# Tuning a helical minibinder against an alpha/beta hydrolase

The target is an alpha/beta hydrolase from Micrococcales, possibly one domain of the full protein: MDETQTMLAALNASFPDIAGMDPLAARAAVDARIPPAQNLDDVAAAEDALVPSEHGGIPVRIYRPHAPSPSAPATVYAHGGGFLHGSIAGHDRFCRLWAAGTGSSVVSVEYRLAPEHLAPAPVADVVAVAHWLADRGEAARGLVLAGDSAGANLAAAAALTLRDRGSDLIAGQVLIYPMLDPRMQSESYRLRAEGYFVTARALRFYWETYLGGPAAEAAPDWRFMPQTAEDLSSLPPSITVTAGLDPLGDEGRDYAALLRGAGNTALHRHYPDQFHGFLTMPGYGPGASARSILWADFTRLFAGQNTVTKEHTP

The starting binder has 70 residues: DDDDKEAVKEILREMIEEIQEDMEERDDDDDDDENEEIRDQFEMAMFFYYMFNGDDELEDELEDLEDKLD

Modelled complex:
Amino acid sequence: MDETQTMLAALNASFPDIAGMDPLAARAAVDARIPPAQNLDDVAAAEDALVPSEHGGIPVRIYRPHAPSPSAPATVYAHGGGFLHGSIAGHDRFCRLWAAGTGSSVVSVEYRLAPEHLAPAPVADVVAVAHWLADRGEAARGLVLAGDSAGANLAAAAALTLRDRGSDLIAGQVLIYPMLDPRMQSESYRLRAEGYFVTARALRFYWETYLGGPAAEAAPDWRFMPQTAEDLSSLPPSITVTAGLDPLGDEGRDYAALLRGAGNTALHRHYPDQFHGFLTMPGYGPGASARSILWADFTRLFAGQNTVTKEHTP
Amino acid sequence: DDDDKEAVKEILREMIEEIQEDMEERDDDDDDDENEEIRDQFEMAMFFYYMFNGDDELEDELEDLEDKLD
Repeated sequence: MDETQTMLAALNASFPDIAGMDPLAARAAVDARIPPAQNLDDVAAAEDALVPSEHGGIPVRIYRPHAPSPSAPATVYAHGGGFLHGSIAGHDRFCRLWAAGTGSSVVSVEYRLAPEHLAPAPVADVVAVAHWLADRGEAARGLVLAGDSAGANLAAAAALTLRDRGSDLIAGQVLIYPMLDPRMQSESYRLRAEGYFVTARALRFYWETYLGGPAAEAAPDWRFMPQTAEDLSSLPPSITVTAGLDPLGDEGRDYAALLRGAGNTALHRHYPDQFHGFLTMPGYGPGASARSILWADFTRLFAGQNTVTKEHTP
Repeated sequence: DDDDKEAVKEILREMIEEIQEDMEERDDDDDDDENEEIRDQFEMAMFFYYMFNGDDELEDELEDLEDKLD
């Protein structure tokens, strides 16, 4: 039995057709289908906190690994869910795996969701959490900004925001099958529009909910289309993961290439036989294999960088 | 639709049967890799169960498997 084909068959048959729903009903339907984490013991501690903001508090969950890596930066994690759904609880299992696999403390962010809060409101939430961690002394090795899908968009936009503010807080970015271009013009959108879990129809619905208007004619704005920033230089090292059976595959590949072309360290890991979301699927063997590679890449790129940089500076 | 939901339920039943079969085949000397594979299978089965929005029909079987894995 092909494990990938089995997973896709189940997802295609069971996942709700969100594009035909009211956005809040769609959120409720998707969130109800997320199992509770089965791996609570993977971390030494998980603690909820509230980050002050102008819009009330931003809830976070802080995961502490059993075996902390003293050279690893902490990770600020933005969950996926099309800017519309998802939660700390929905990514609880994945954040525990991350902390255990990398030795990084992980801070999962309950950022503001669409349609109540349109683009680019949640970017400010991610930035606020990064500053809050720095103020607490939790950024001594810098911070990695990370996320999957819509969360990767927020991580990339937050990295640009902090670069533009002259901040040196960010040691890296991890962009897992990032959702980047609401105009949906890539070849992967045409070739992978249906049949691979996340559809072009669902992605249009997510984008239009986040933008509060038609996605097809979205004007360039790096706060939700990071690839449109006039200057992509001087950004932290990045890891980008893409899947071949995914409408978003080409835009993730292209963003990694733009970052590299601008002079940044940019590692791209492409999984031609995988679908959007594969890295977080519970019990899914190809996802576990890819996560092991990601943890090794995290350590290689981010946990040793301070030492290498200082040794080469006169 | 009802036909699609029943097909996914059958996939979940097959997964539960495979987990039961693998647990019956393991012994006290089995290594950590085999136990991790069974736990991975269980996590996937739980994920499919929640995709059905918590169908009670299979809940007892999953609870029994969870107890045996502990």

The site combines the target's N-terminal helix (M7, A10, L11), the stretch from R33 to P36, and the loop from M281 to Y284, with R93 alongside. The binder meets it mainly through helix 2. All structures and outcomes here are computed, not measured: each comes from a predicted complex judged at its interface.

## Round 1: Q41K

Q41K is expected to enhance affinity, and it becomes the reference, the design on which further changes are made. Neither side chain at this helix 2 position keeps a contact with the target, and binder D40 loses its packing on target G283, so the contacts don't explain the gain.

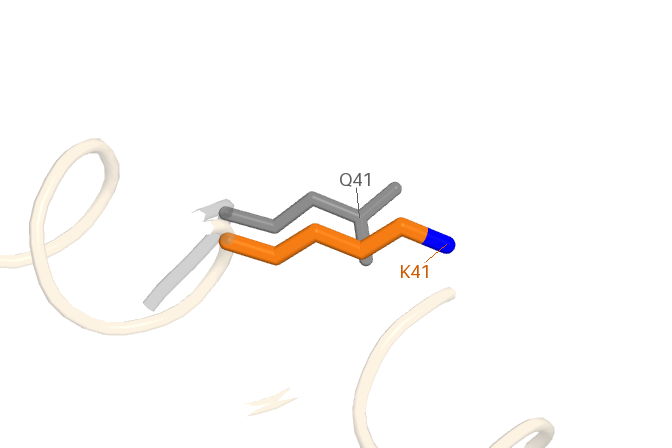
Q41K, with no target residue near enough to draw; close-ups show old side chains in gray, new ones in orange and target residues in blue. Only one of the repeated predictions is pictured each time, with dashes for its possible hydrogen bonds; the text counts only contacts that most of the models share.

## Round 2: I11H/F47M/F48V/E66R

With I11H/F47M/F48V/E66R, computed binding goes down sharply, and the reference stays. Binder F47 spans target M7, L11, P35, M281 and P282, whereas methionine misses L11 and P35. Binder F48 covers target T6, M7 and A10, but valine only grazes A10.

Binder H11 now packs against target T6, and binder R66 hydrogen-bonds to target Q38. The thinner hydrophobic packing probably outweighs these additions, though no change is isolated.

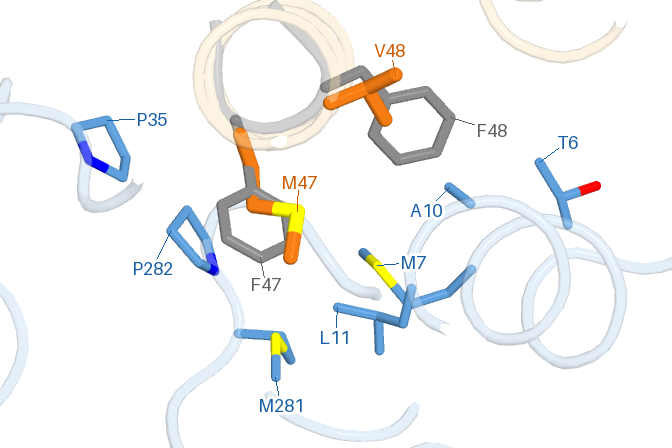
F47M/F48V with target T6, M7, A10, L11, P35, M281 and P282.

## Round 3: D1W/M51L/F52A/N53Q

D1W/M51L/F52A/N53Q is superior by the score, and all four changes carry forward. Like the methionine before it, binder L51 touches target L11 and makes a backbone hydrogen bond to R33, but it also reaches A10, S14 and F15. In the binder's following loop, Q53 packs against and hydrogen-bonds to target R33, where the shorter asparagine only brushed A32.

Binder A52 largely gives up target S14, and binder W1 has no lasting contact. Positions 51 and 53 are plausible contributors, but their effects can't be separated.

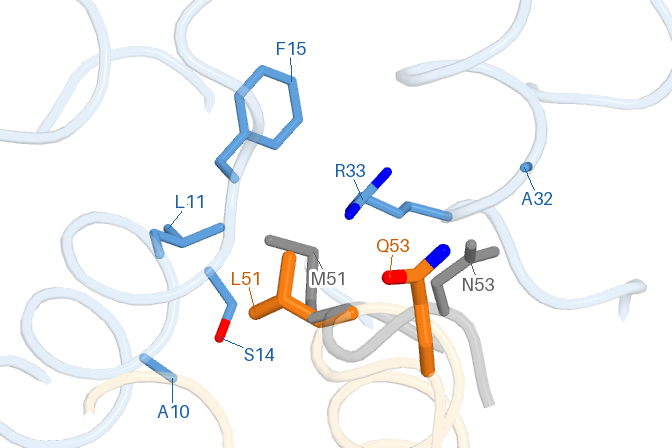
M51L/N53Q with target A10, L11, S14, F15, A32 and R33.

## Round 4: L51F

L51F is expected to reduce affinity greatly, so leucine stays. The ring trades target A10 for packing on R33 and F197, while binder D40 loses target G283. The contacts don't readily explain so large a drop; the bulkier ring may fit poorly among its present neighbors.

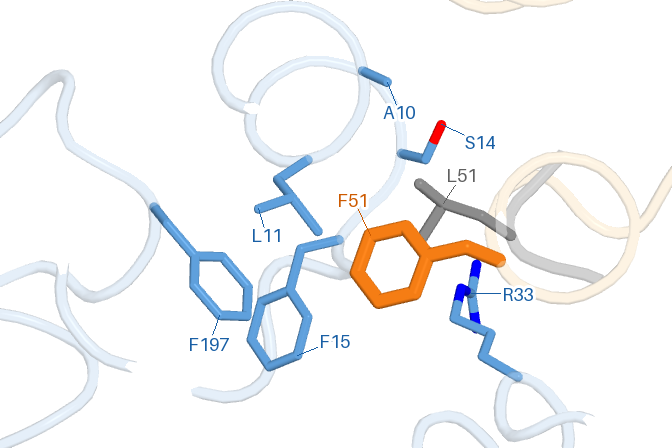
L51F with target A10, L11, S14, F15, R33 and F197.

## Round 5: E43V

E43V leaves computed binding about level and is not kept. On helix 2, glutamate forms a salt bridge with target R93 and lies against Q38 and P282. Valine instead packs against target R93, P282 and G283, suggesting that the charge pair adds little or that packing can replace it.

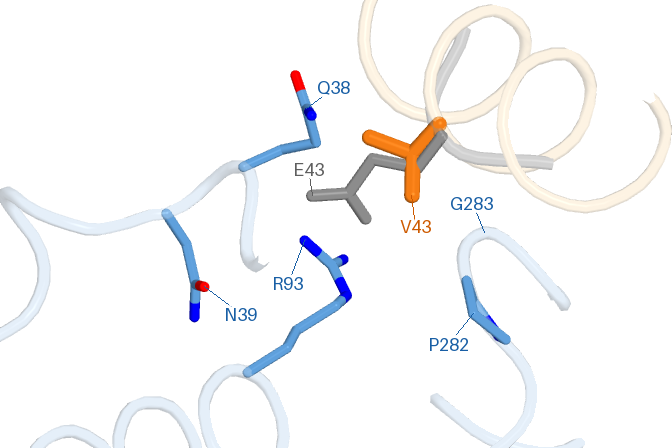
E43V with target Q38, N39, R93, P282 and G283.

## Round 6: D22A

D22A roughly ties with the reference, which stands. Neither residue at this helix 1 position engages the target, which probably explains why removing the charge matters so little.

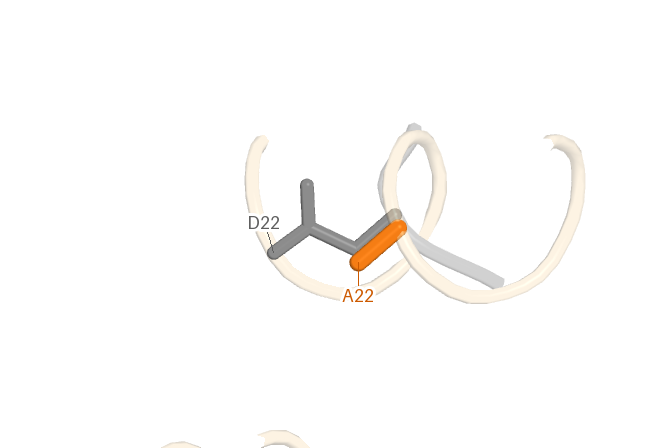
D22A, with no target residue within drawing range.

## Round 7: R39K

Predicted affinity is essentially unchanged by R39K, and arginine is retained. The swap preserves a positive charge on helix 2, and neither side chain holds a contact with the target.

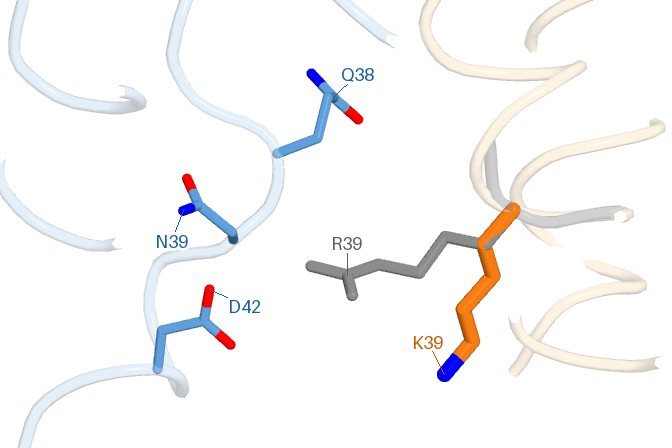
R39K with target Q38, N39 and D42.

## Round 8: F47I

F47I is far inferior by the score and is dropped. Isoleucine keeps target M7, M281 and P282 but loses L11 and P35, just as methionine did. Binder M44 also loses target Y284, and binder L51 loses target F15. Hydrophobicity alone seems insufficient here: the long, flat ring apparently bridges parts of the site that a branched chain cannot.

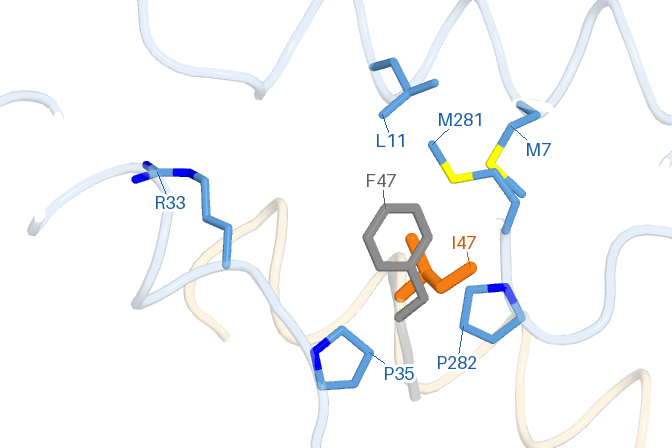
F47I with target M7, L11, R33, P35, M281 and P282.

## Round 9: F47K

Computed binding goes down steeply with F47K, so phenylalanine remains. The variant cannot be placed reliably on the target, leaving no new contacts to read. A likely cause is the cost of burying a charge among the nonpolar side chains that surrounded the ring.

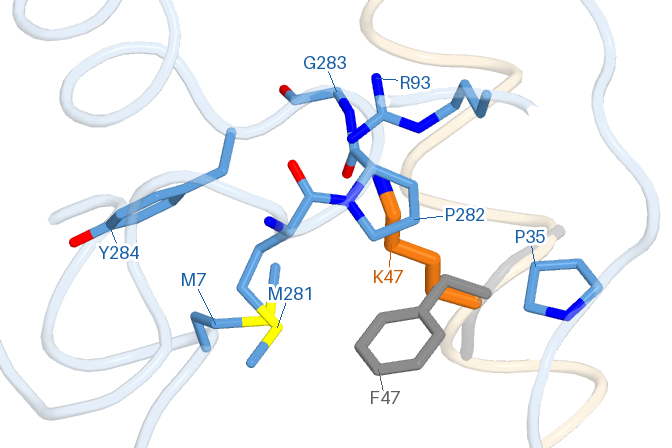
F47K overlaid on the reference pose, with target M7, P35, R93 and M281 to Y284.

## Round 10: D4V/K5N/F42M/F48R

D4V/K5N/F42M/F48R is expected to reduce affinity substantially and is set aside. In the reference, binder D4 rests on target A13, binder K5 sits near the like-charged target R33, and binder F42 skims target Q38. The variant's binding position is uncertain. Arginine at binder position 48, facing target M7 and A10, is a reasonable suspect, but any of the four changes could contribute.

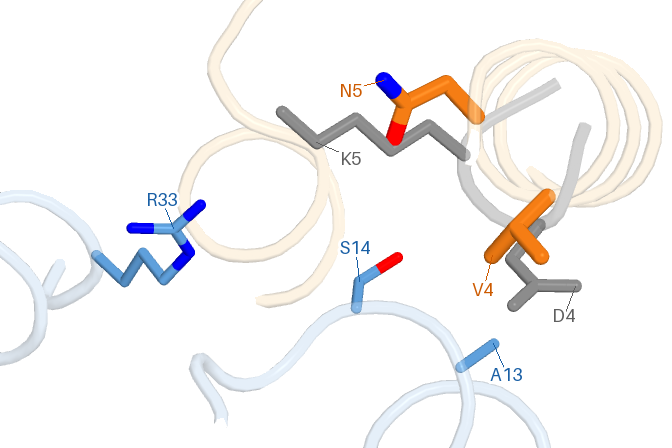
D4V/K5N overlaid on the reference pose, with target A13, S14 and R33.

## Round 11: D40E/M46Q/F48N/E66N

By the score, D40E/M46Q/F48N/E66N is markedly inferior, and the reference holds. Binder Q46 packs more closely on target P35 and Q38 than methionine did, binder E40 loosens from target G283, and position 66 stays marginal. The small, polar N48 loses target T6 and M7 and hardly reaches A10. As in round 2, uncovering the target's N-terminal helix may be the main cost.

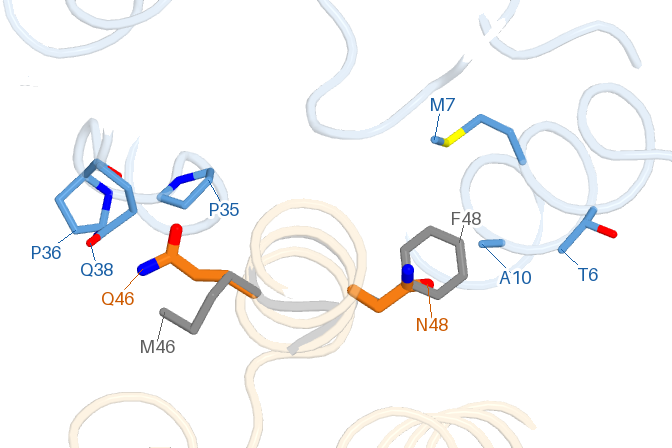
M46Q/F48N with target T6, M7, A10, P35, P36 and Q38.

## Round 12: D4T/R39E/F47Y/L51Q

D4T/R39E/F47Y/L51Q sends computed binding far down and is discarded. Binder Y47 loses target M7, while binder Q51 hydrogen-bonds to the backbone of target R33 but gives up A10, L11 and F15. Binder T4 still touches target A13, and position 39 remains out of contact. Adding polar groups at two hydrophobic positions probably hurts, though their shares are unknown.

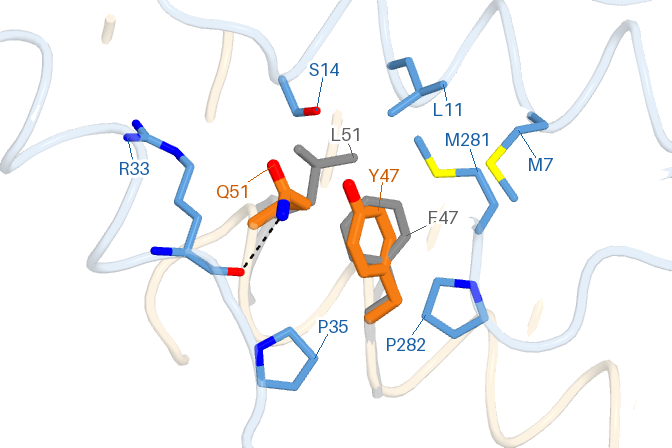
F47Y/L51Q with target M7, L11, S14, R33, P35, M281 and P282.

## Round 13: D4N/D40S/D64E/D70N

D4N/D40S/D64E/D70N is comparable by the score and is not adopted. Binder N4 keeps target A13, and binder S40 replaces packing on target G283 with a hydrogen bond to its backbone. Binder positions 64 and 70 make no stable contact. Binder L51 slips off target S14 and F15, so small gains and losses may cancel.

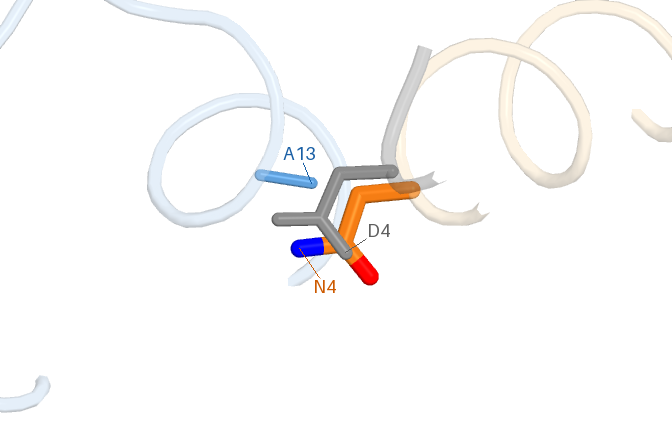
D4N with target A13.

## Round 14: D4N/F48I/L51F

Computed binding goes up with D4N/F48I/L51F, making this the new reference. Binder N4 stays on target A13. Binder I48 releases target T6 but holds M7 and A10, which valine and asparagine did not. Binder F51 leaves target A10 and packs against L11, S14, F15, R33 and I34, keeping its backbone hydrogen bond. On binder helix 1, V8 loses target A10, while I11 gains target A9 and A10, and M15 gains target T6.

L51F alone was strongly unfavorable, so its effect depends on the accompanying changes. Perhaps the smaller residue at 48 lets the ring settle differently, toward target I34 instead of F197, although a role for D4N can't be excluded.

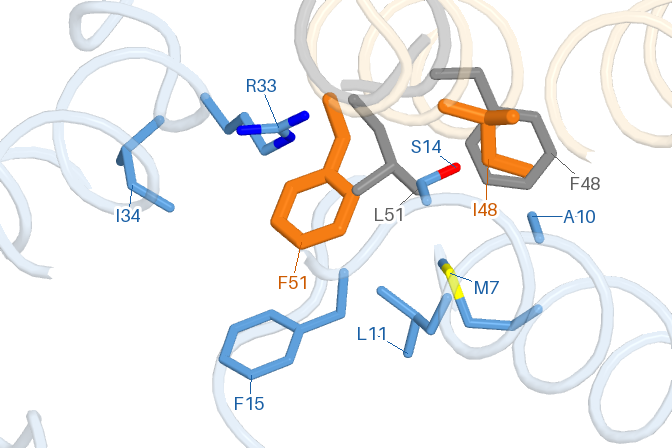
F48I/L51F with target M7, A10, L11, S14, F15, R33 and I34.

## Round 15: Y50F

Y50F is expected to leave affinity much the same, and tyrosine stays. Both rings on helix 2 lie along target R33, I34, P35 and P36, suggesting that the hydroxyl contributes little.

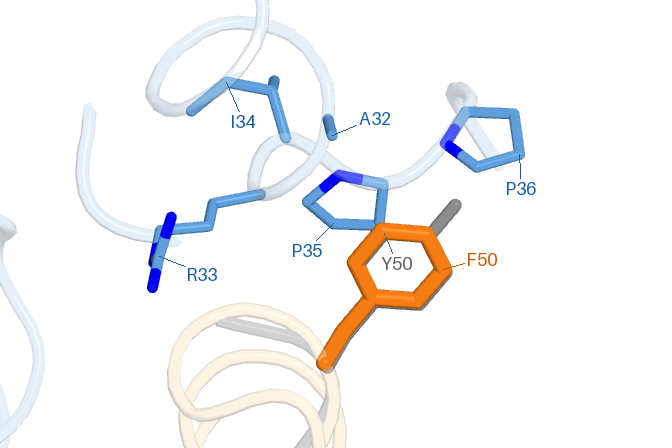
Y50F with target A32, R33, I34, P35 and P36.

## The resulting design and what the predictions favor

The best design comes from round 14 and carries D1W/D4N/Q41K/F48I/M51F/F52A/N53Q. It is far superior to the start by the score, and its interface is predicted with confidence.

Its sequence is: WDDNKEAVKEILREMIEEIQEDMEERDDDDDDDENEEIRDKFEMAMFIYYFAQGDDELEDELEDLEDKLD

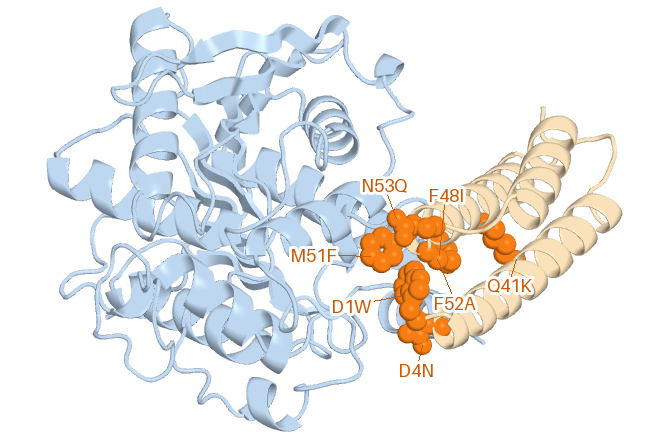
The final complex, with the target in pale blue, the binder in pale orange and side chains that differ from the start as orange spheres.

The predictions favor a hydrophobic face on binder helix 2, centered on F47, which bridges target M7, L11, P35, M281 and P282. Position 48 suits a nonpolar side chain that covers target M7 and A10, and position 51 one that reaches target L11 and F15. These two are best chosen together: leucine at 51 is favored beside F48, while phenylalanine succeeds in the company of I48 and N4.

Around that center, binder M44 packs against the target's N-terminal helix and G283, either tyrosine or phenylalanine at 50 covers target R33 to P36, and binder Q53 hydrogen-bonds to target R33. Binder I11 and M15 add packing from helix 1, and position 43 accepts glutamate or valine.

The predictions argue against replacing F47 and, less directly because those changes came in groups, against valine at 48, polar or charged residues at 48, and glutamine at 51. Extra contacts at the rim do not rescue the designs that lose this central packing.